Client: A glutamine stands among the hydrophobic strand residues of this site, offering an amide that can both give and accept hydrogen bonds. It belongs to leucine--tRNA ligase from an Oscillospiraceae bacterium, possibly a single domain of the enzyme, and the binder is a nanobody.

The target sequence is: MTGKMACQNDWPSFDETKTAAATVEMAVQVGGKLKGTVILPADCDEETVKSAALKVEKVQKAAEGMQIVKTIYIKNRLINLIVKPQ

The starting nanobody is: QVQLVESGGGLVQPGGSLRLSCAASGFTFSDYLMNWYRQVPGQGLEWVTSILDPENKFYADSVKGRFTVSRDNPKSTVSLQMNSLKPEDTGVYYCMANAVFEEDDGHWGQGTQVTVSS

How does the binder sit, with residues numbered sequentially along each chain and not by an antibody scheme?

Consultant: The structures and the effects on binding all come from computation, with nothing measured. That glutamine is the target's Gln29, and it hydrogen bonds to the binder's CDR3 through Asn98 and the backbone of Ala99 and Val100. The binder's Phe101 rests on target Met26 and Ala27. In CDR2, Leu52, Asn56 and Phe58 gather around target Ile74, while framework Trp47 covers target Lys70, Ile72 and Ile82.

Client: Every swap is in the binder, and each variant is compared with the running best, initially the starting design. What does phenylalanine 58 to tyrosine do?

Consultant: Predicted affinity falls. The ring still lies on target Ile72 and Ile74, and its hydroxyl adds a hydrogen bond to the backbone of target Tyr73. Perhaps that bond fails to repay the cost of taking the hydroxyl out of water.

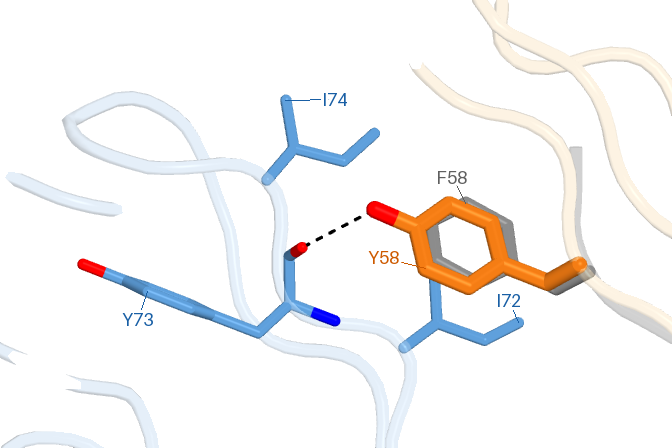
Phenylalanine 58 to tyrosine beside target Ile72, Tyr73 and Ile74, with the old side chain gray, the new one orange and target residues blue. Throughout, dashed lines are the polar contacts of just the one model drawn; the text follows the consensus of the predictions, so the two can differ.

Client: And asparagine 98 to aspartate, in CDR3?

Consultant: The modelled interaction is essentially unchanged, so the starting design stays. Aspartate keeps the hydrogen bond to target Gln29 but gives up both the bond and the packing with target Gly32. Gln29 may be the more important partner.

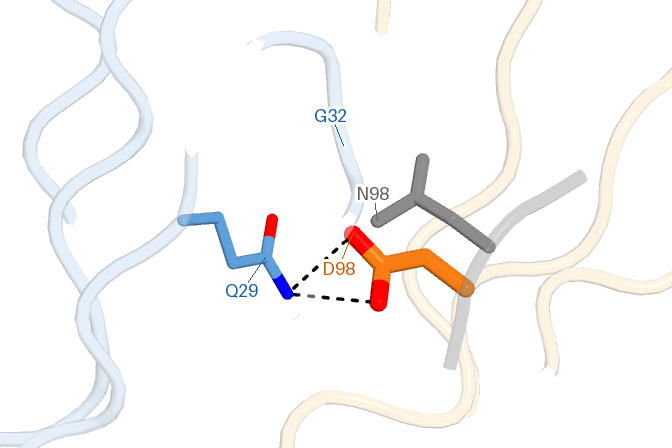
Asparagine 98 to aspartate, with target Gln29 and Gly32.

Client: What about phenylalanine 58 to tyrosine, tyrosine 59 to phenylalanine and phenylalanine 101 to valine together?

Consultant: This variant is a poorer predicted binder. Its placement is too uncertain to read contacts from. The swap at 58 is already computed to be unfavorable alone, and valine offers less surface to target Met26 and Ala27, but the effects can't be separated.

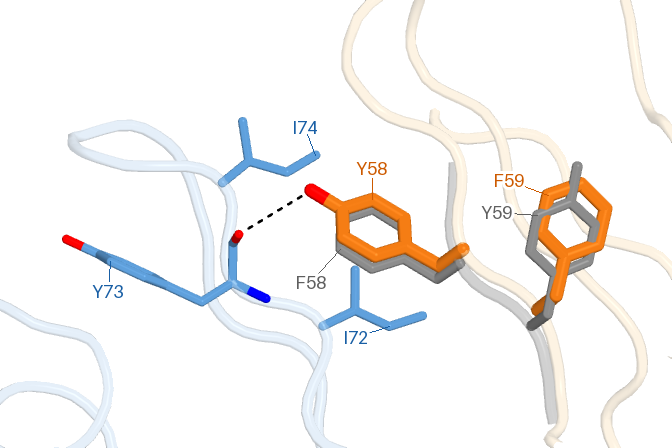
Phenylalanine 58 to tyrosine and tyrosine 59 to phenylalanine, with target Ile72, Tyr73 and Ile74.

Client: How about lysine 57 to isoleucine, glutamate 102 to lysine and glycine 106 to tyrosine?

Consultant: Predicted affinity rises sharply, and this becomes the running best. Tyr106 lies against target Lys33, where glycine had no lasting contact, and the binder's Leu52 and Val100 now reach target Arg77. Position 57 stays clear of the target, and 102 only grazes target Leu34 with either side chain. The loops may settle more snugly, though no single swap can take the credit.

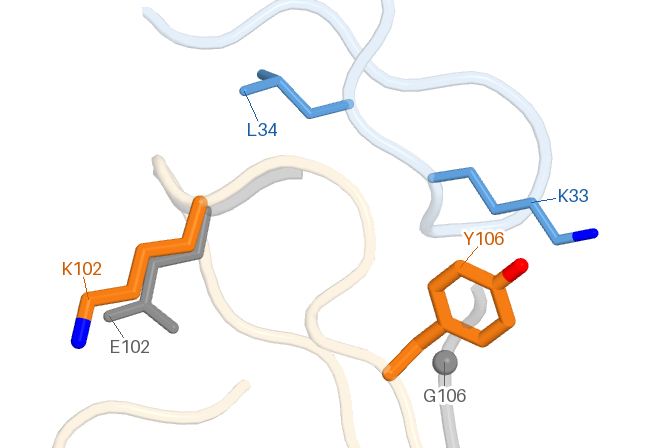
Glutamate 102 to lysine and glycine 106 to tyrosine, with target Lys33 and Leu34.

Client: On that background, what does phenylalanine 58 to isoleucine give?

Consultant: A much poorer predicted binder. Isoleucine holds target Ile72 but loses Ile74, and the binder's Val100 comes off target Arg77. Being hydrophobic is apparently not enough here, since the flat ring spans a gap that the shorter, branched chain doesn't.

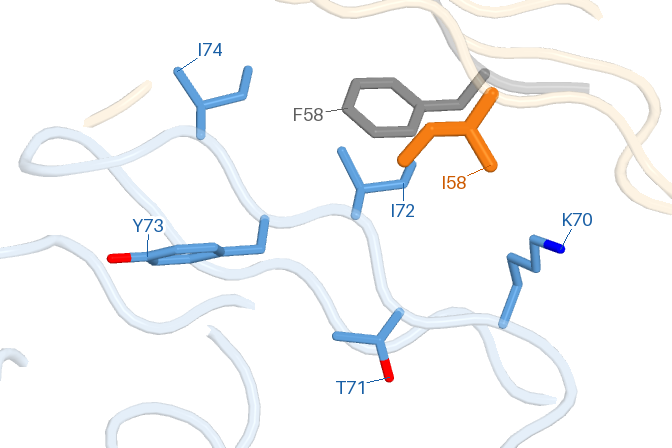
Phenylalanine 58 to isoleucine along the target stretch from Lys70 to Ile74.

Client: Suppose we take valine 100 to isoleucine, lysine 102 to glutamate and tyrosine 106 to glycine?

Consultant: The modelled interaction gets far weaker. Ile100 keeps target Leu78 but loses Arg77 and the backbone bond to Gln29. Gly106 leaves target Lys33 uncovered, and a salt bridge that the running best makes from binder Glu103 to target Lys58 disappears. Two swaps undo earlier changes, so the larger side chain at 100 can't be singled out.

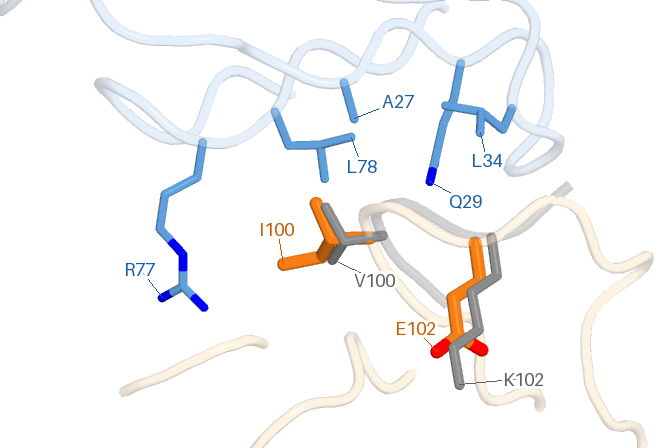
Valine 100 to isoleucine and lysine 102 to glutamate, with target Ala27, Gln29, Leu34, Arg77 and Leu78.

Client: And asparagine 56 to serine, asparagine 98 to alanine and tyrosine 106 to histidine?

Consultant: That set is computed to be strongly unfavorable. Ser56 and His106 keep their partners, target Ile74 and Lys33. Ala98 still touches target Gly32 but has no polar group for it or for Gln29, and the binder's Val100 loses its own bond to Gln29. Unlike aspartate, alanine leaves that amide short of partners, a plausible cause.

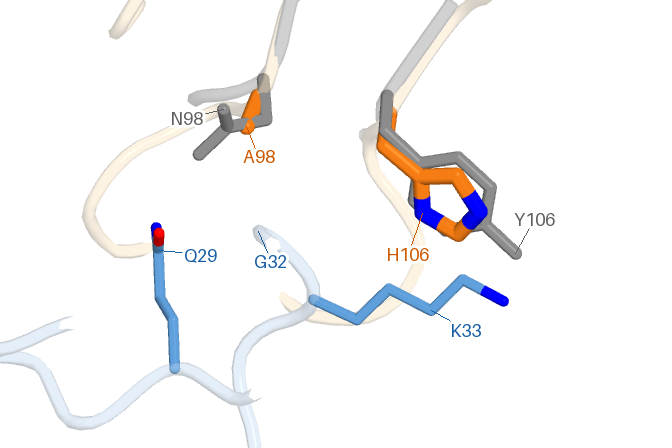
Asparagine 98 to alanine and tyrosine 106 to histidine, with target Gln29, Gly32 and Lys33.

Client: What happens with leucine 52 to tyrosine, in CDR2?

Consultant: It is a far better predicted binder and takes over as the running best. Tyrosine keeps leucine's packing on target Ile74 and Arg77 and adds a hydrogen bond to Arg77. Arginine has a hydrocarbon stem and a polar tip, so a ring bearing a hydroxyl probably suits both parts.

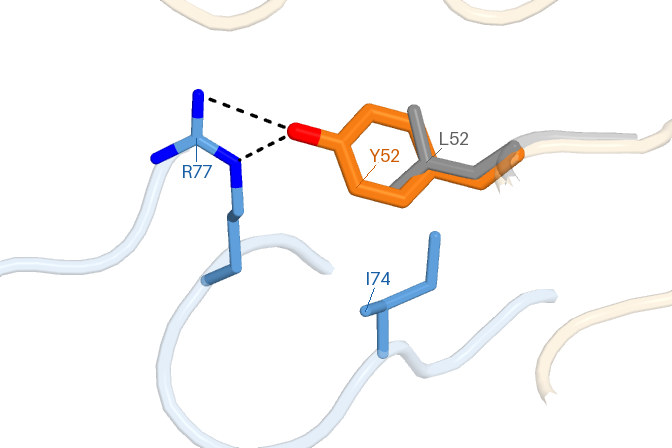
Leucine 52 to tyrosine, with target Ile74 and Arg77.

Client: What about leucine 33 to lysine, in CDR1?

Consultant: Predicted affinity falls steeply. Leucine only brushes target Gln29, Ile74 and Asn80, whereas lysine brings a positive charge close to target Arg77. The binder's Asp53 gains a salt bridge to that arginine, but its Asn98 and Ala99 lose their bonds to Gln29. Repulsion may be rearranging the center of the interface.

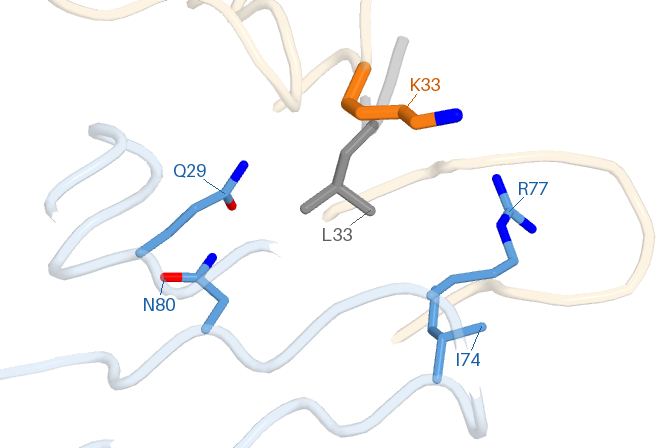
Leucine 33 to lysine, with target Gln29, Ile74, Arg77 and Asn80.

Client: And phenylalanine 58 to methionine, alanine 99 to histidine and phenylalanine 101 to glutamate?

Consultant: The variant is a much poorer predicted binder, with no reliable docking arrangement. In the running best, Phe101 covers target Glu25, Met26, Ala27 and Thr37. Glutamate would put a negative charge near Glu25, and the ring at 58 is gone too, but these explanations are conjecture.

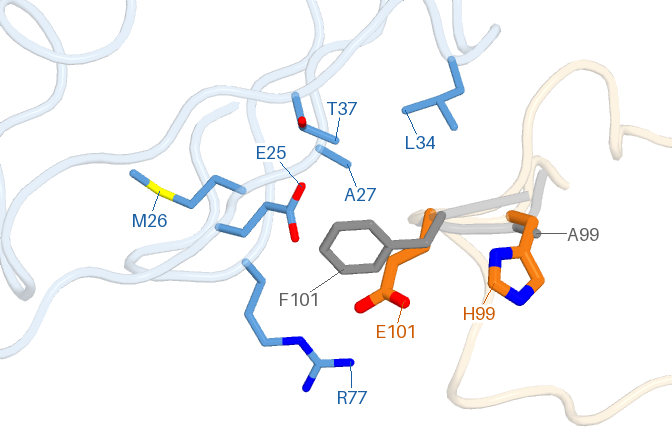
Phenylalanine 101 to glutamate and alanine 99 to histidine, with target Glu25, Met26, Ala27, Leu34, Thr37 and Arg77.

Client: How does phenylalanine 58 to methionine fare with valine 100 to threonine and glutamate 103 to tyrosine?

Consultant: The modelled interaction weakens greatly. Met58 shifts toward target Lys70, keeping Ile72 but leaving Ile74. Thr100 retains target Gln29 and Leu78 but loses Arg77, and Tyr103 trades the salt bridge with target Lys58 for packing on target Leu34 and Lys35. A new bridge from binder Asp61 to target Lys70 evidently doesn't compensate.

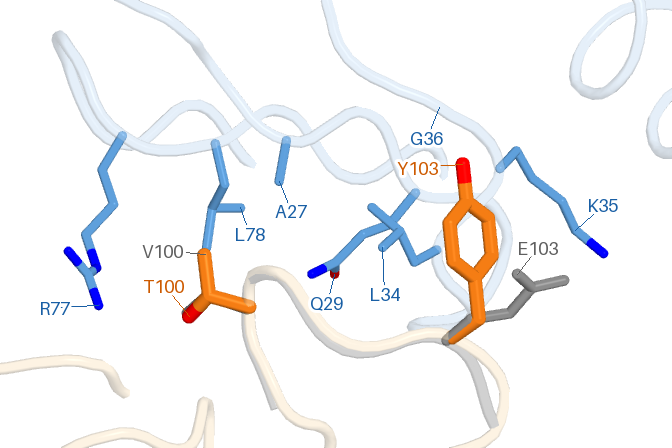
Valine 100 to threonine and glutamate 103 to tyrosine, with target residues including Gln29, Leu34, Lys35, Arg77 and Leu78.

Client: What of tyrosine 59 to lysine, glutamate 103 to aspartate and tyrosine 106 to asparagine?

Consultant: Together they are computed to be unfavorable. Asp103 keeps the charge but not the bridge to target Lys58, perhaps because it is too short. Asn106 exchanges packing on target Lys33 for a bond to the backbone of target Gly32, and the binder's Ala99 loses its bond to Gln29. Position 59 remains marginal, just skimming target Lys70.

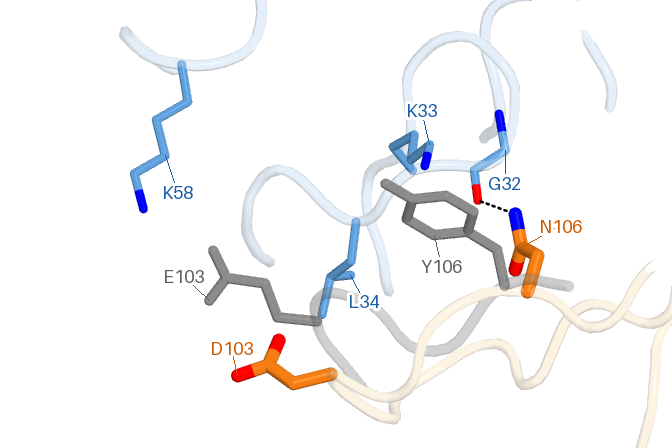
Tyrosine 106 to asparagine and glutamate 103 to aspartate, with target Gly32, Lys33, Leu34 and Lys58.

Client: And tyrosine 106 to threonine alone?

Consultant: Predicted affinity holds about level, and the running best keeps its tyrosine. Threonine makes only faint contact with target Gly32 and Lys33. The ring's packing therefore looks dispensable here, which cautions against crediting it for the earlier gain.

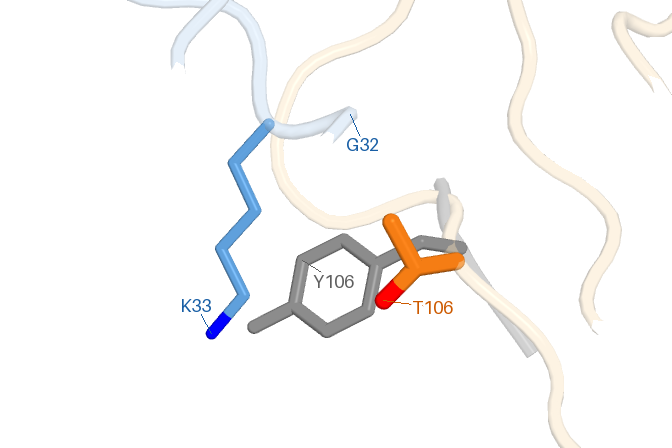
Tyrosine 106 to threonine, with target Gly32 and Lys33.

Client: What comes of asparagine 56 to valine, asparagine 98 to arginine and valine 100 to aspartate?

Consultant: Predicted affinity drops a long way, and the binder has no dependable position on the target. Arginine may be too bulky for the space by target Gln29 and Gly32, and aspartate would set a charge against target Leu78. Neither idea can be checked from contacts.

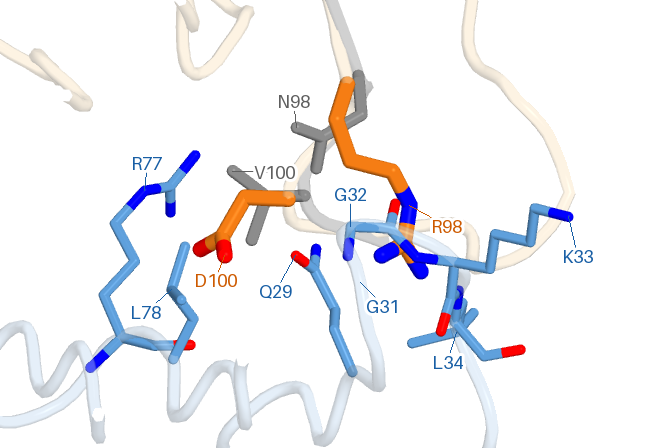
Asparagine 98 to arginine and valine 100 to aspartate, laid onto the earlier design's pose, with target residues including Gln29, Gly32, Arg77 and Leu78.

Client: How about asparagine 98 to alanine, phenylalanine 101 to arginine and glutamate 103 to glycine?

Consultant: The combination is computed to be highly unfavorable. Ala98 forfeits the bonds to target Gln29 and Gly32, Arg101 leaves the patch around target Met26 and Ala27, and Gly103 can't pair with target Lys58. With so much of CDR3's grip removed, no one loss can be blamed.

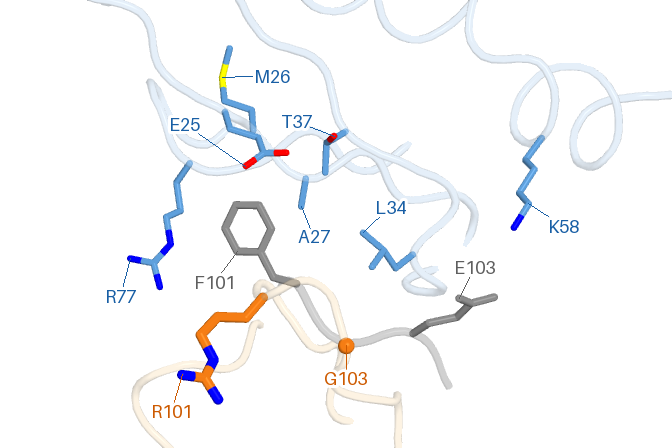
Phenylalanine 101 to arginine and glutamate 103 to glycine, with target residues including Glu25, Met26, Ala27, Thr37 and Lys58.

Client: What does phenylalanine 101 to tyrosine do by itself?

Consultant: The modelled interaction gets weaker. Tyrosine hydrogen bonds to the backbone of target Glu25 and Arg77, but of the old packing only Ala27 remains, and the binder's Val100 slips off Arg77. Satisfying the hydroxyl seems to pull the ring from its seat.

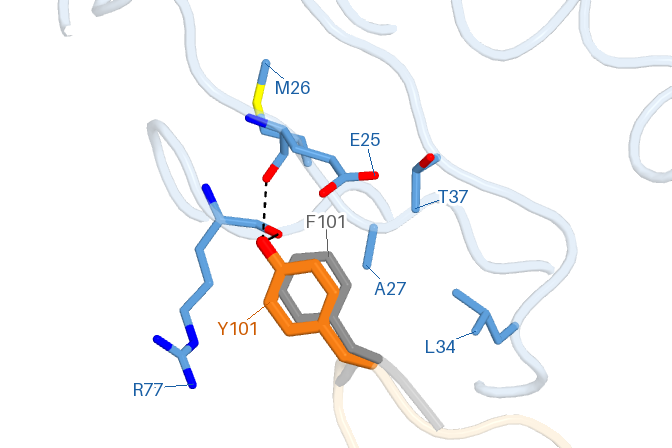
Phenylalanine 101 to tyrosine, with target residues including Glu25, Met26, Ala27, Thr37 and Arg77.

Client: And leucine 33 to methionine, tyrosine 52 to asparagine and tyrosine 106 to leucine?

Consultant: That gives a poorer predicted binder. Asn52 stays on target Ile74 but loses all contact with Arg77. Met33 makes only glancing contacts, and Leu106 sits against target Gly32 and Lys33. Given what Tyr52 achieves as a lone swap, its removal is the likeliest cause.

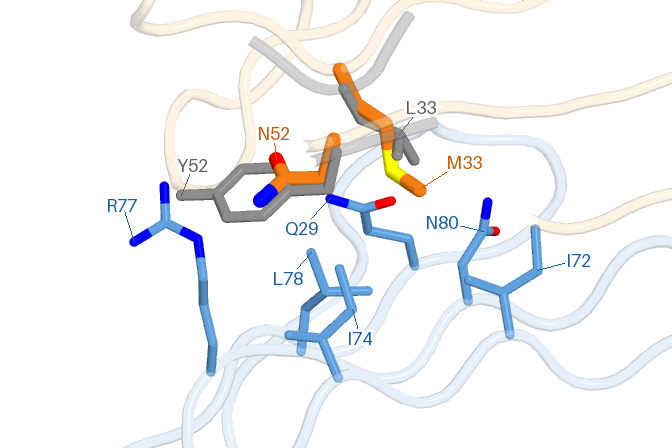
Tyrosine 52 to asparagine and leucine 33 to methionine, with target residues including Gln29, Ile74, Arg77 and Leu78.

Client: What about asparagine 98 to alanine and phenylalanine 101 to arginine, with tyrosine 106 to alanine?

Consultant: Predicted affinity falls heavily. Arg101 finds the backbone of target Glu25 but loses the ring's packing, and Ala106 hardly reaches the target. As in the other variants with Ala98, both that position and the binder's Val100 lose their bonds to target Gln29, suggesting that Asn98 helps position the loop.

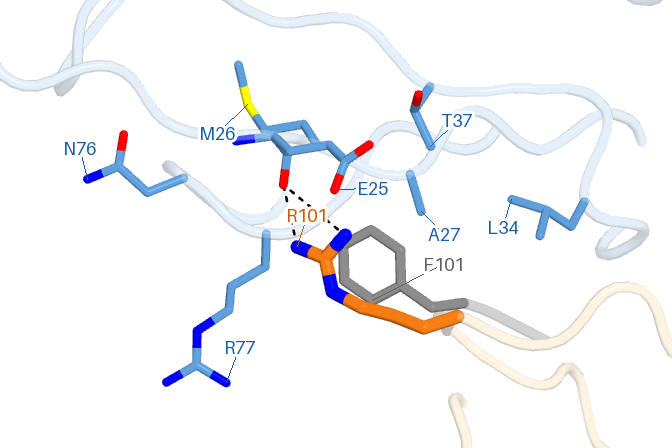
Phenylalanine 101 to arginine, with target residues including Glu25, Met26, Ala27, Thr37 and Arg77.

Client: And leucine 33 to valine, asparagine 56 to phenylalanine and phenylalanine 58 to tryptophan?

Consultant: The modelled interaction becomes much weaker. Phe56 still meets target Ile74, Trp58 adds target Lys70 to Ile72 and Ile74, and Val33 just brushes target Leu78. The binder's Val100 loses Arg77, but the contacts don't really explain so large a decline.

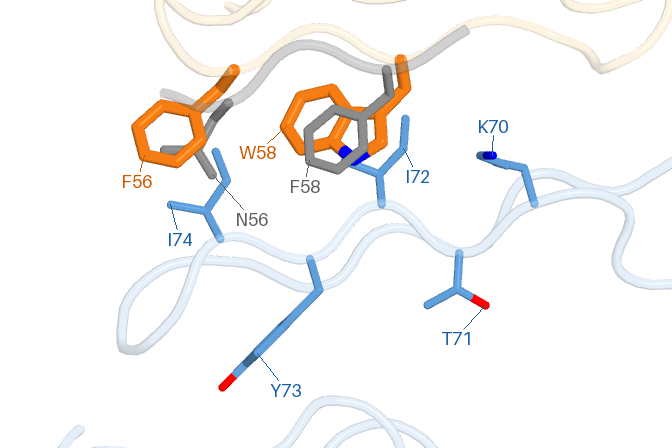
Phenylalanine 58 to tryptophan and asparagine 56 to phenylalanine along the target stretch from Lys70 to Ile74.

Client: Which design is best overall?

Consultant: The one carrying leucine 52 to tyrosine, lysine 57 to isoleucine, glutamate 102 to lysine and glycine 106 to tyrosine. It is a far better predicted binder than the start, with a confidently modelled interface.

Its sequence is: QVQLVESGGGLVQPGGSLRLSCAASGFTFSDYLMNWYRQVPGQGLEWVTSIYDPENIFYADSVKGRFTVSRDNPKSTVSLQMNSLKPEDTGVYYCMANAVFKEDDYHWGQGTQVTVSS

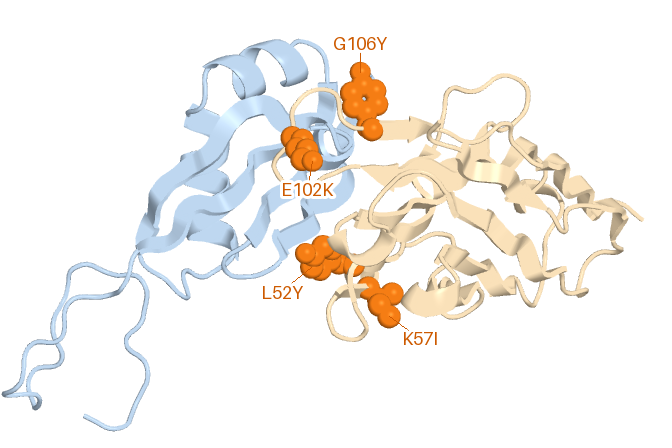
The whole final complex, with the target pale blue, the binder pale orange and side chains that differ from the start as orange spheres.

Client: So what does this target want from a binder?

Consultant: The predictions favor phenylalanine at binder position 58, spanning target Ile72 and Ile74 alongside the binder's Trp47, and at 101, covering target Met26 and Ala27. They favor tyrosine at 52, to pack and hydrogen bond with target Arg77. Target Gln29 appears to want a small polar partner at 98, asparagine or aspartate, plus the backbone of 99 and 100. Valine at 100 and a glutamate at 103 that reaches target Lys58 are worth keeping, though neither is tested alone, while 106 accepts tyrosine or threonine.

They disfavor lysine at binder position 33, close to target Arg77, as well as losing the ring at 58 or stripping the polar group from 98. They also disfavor adding a hydroxyl to either phenylalanine, where a new hydrogen bond comes with lower predicted affinity.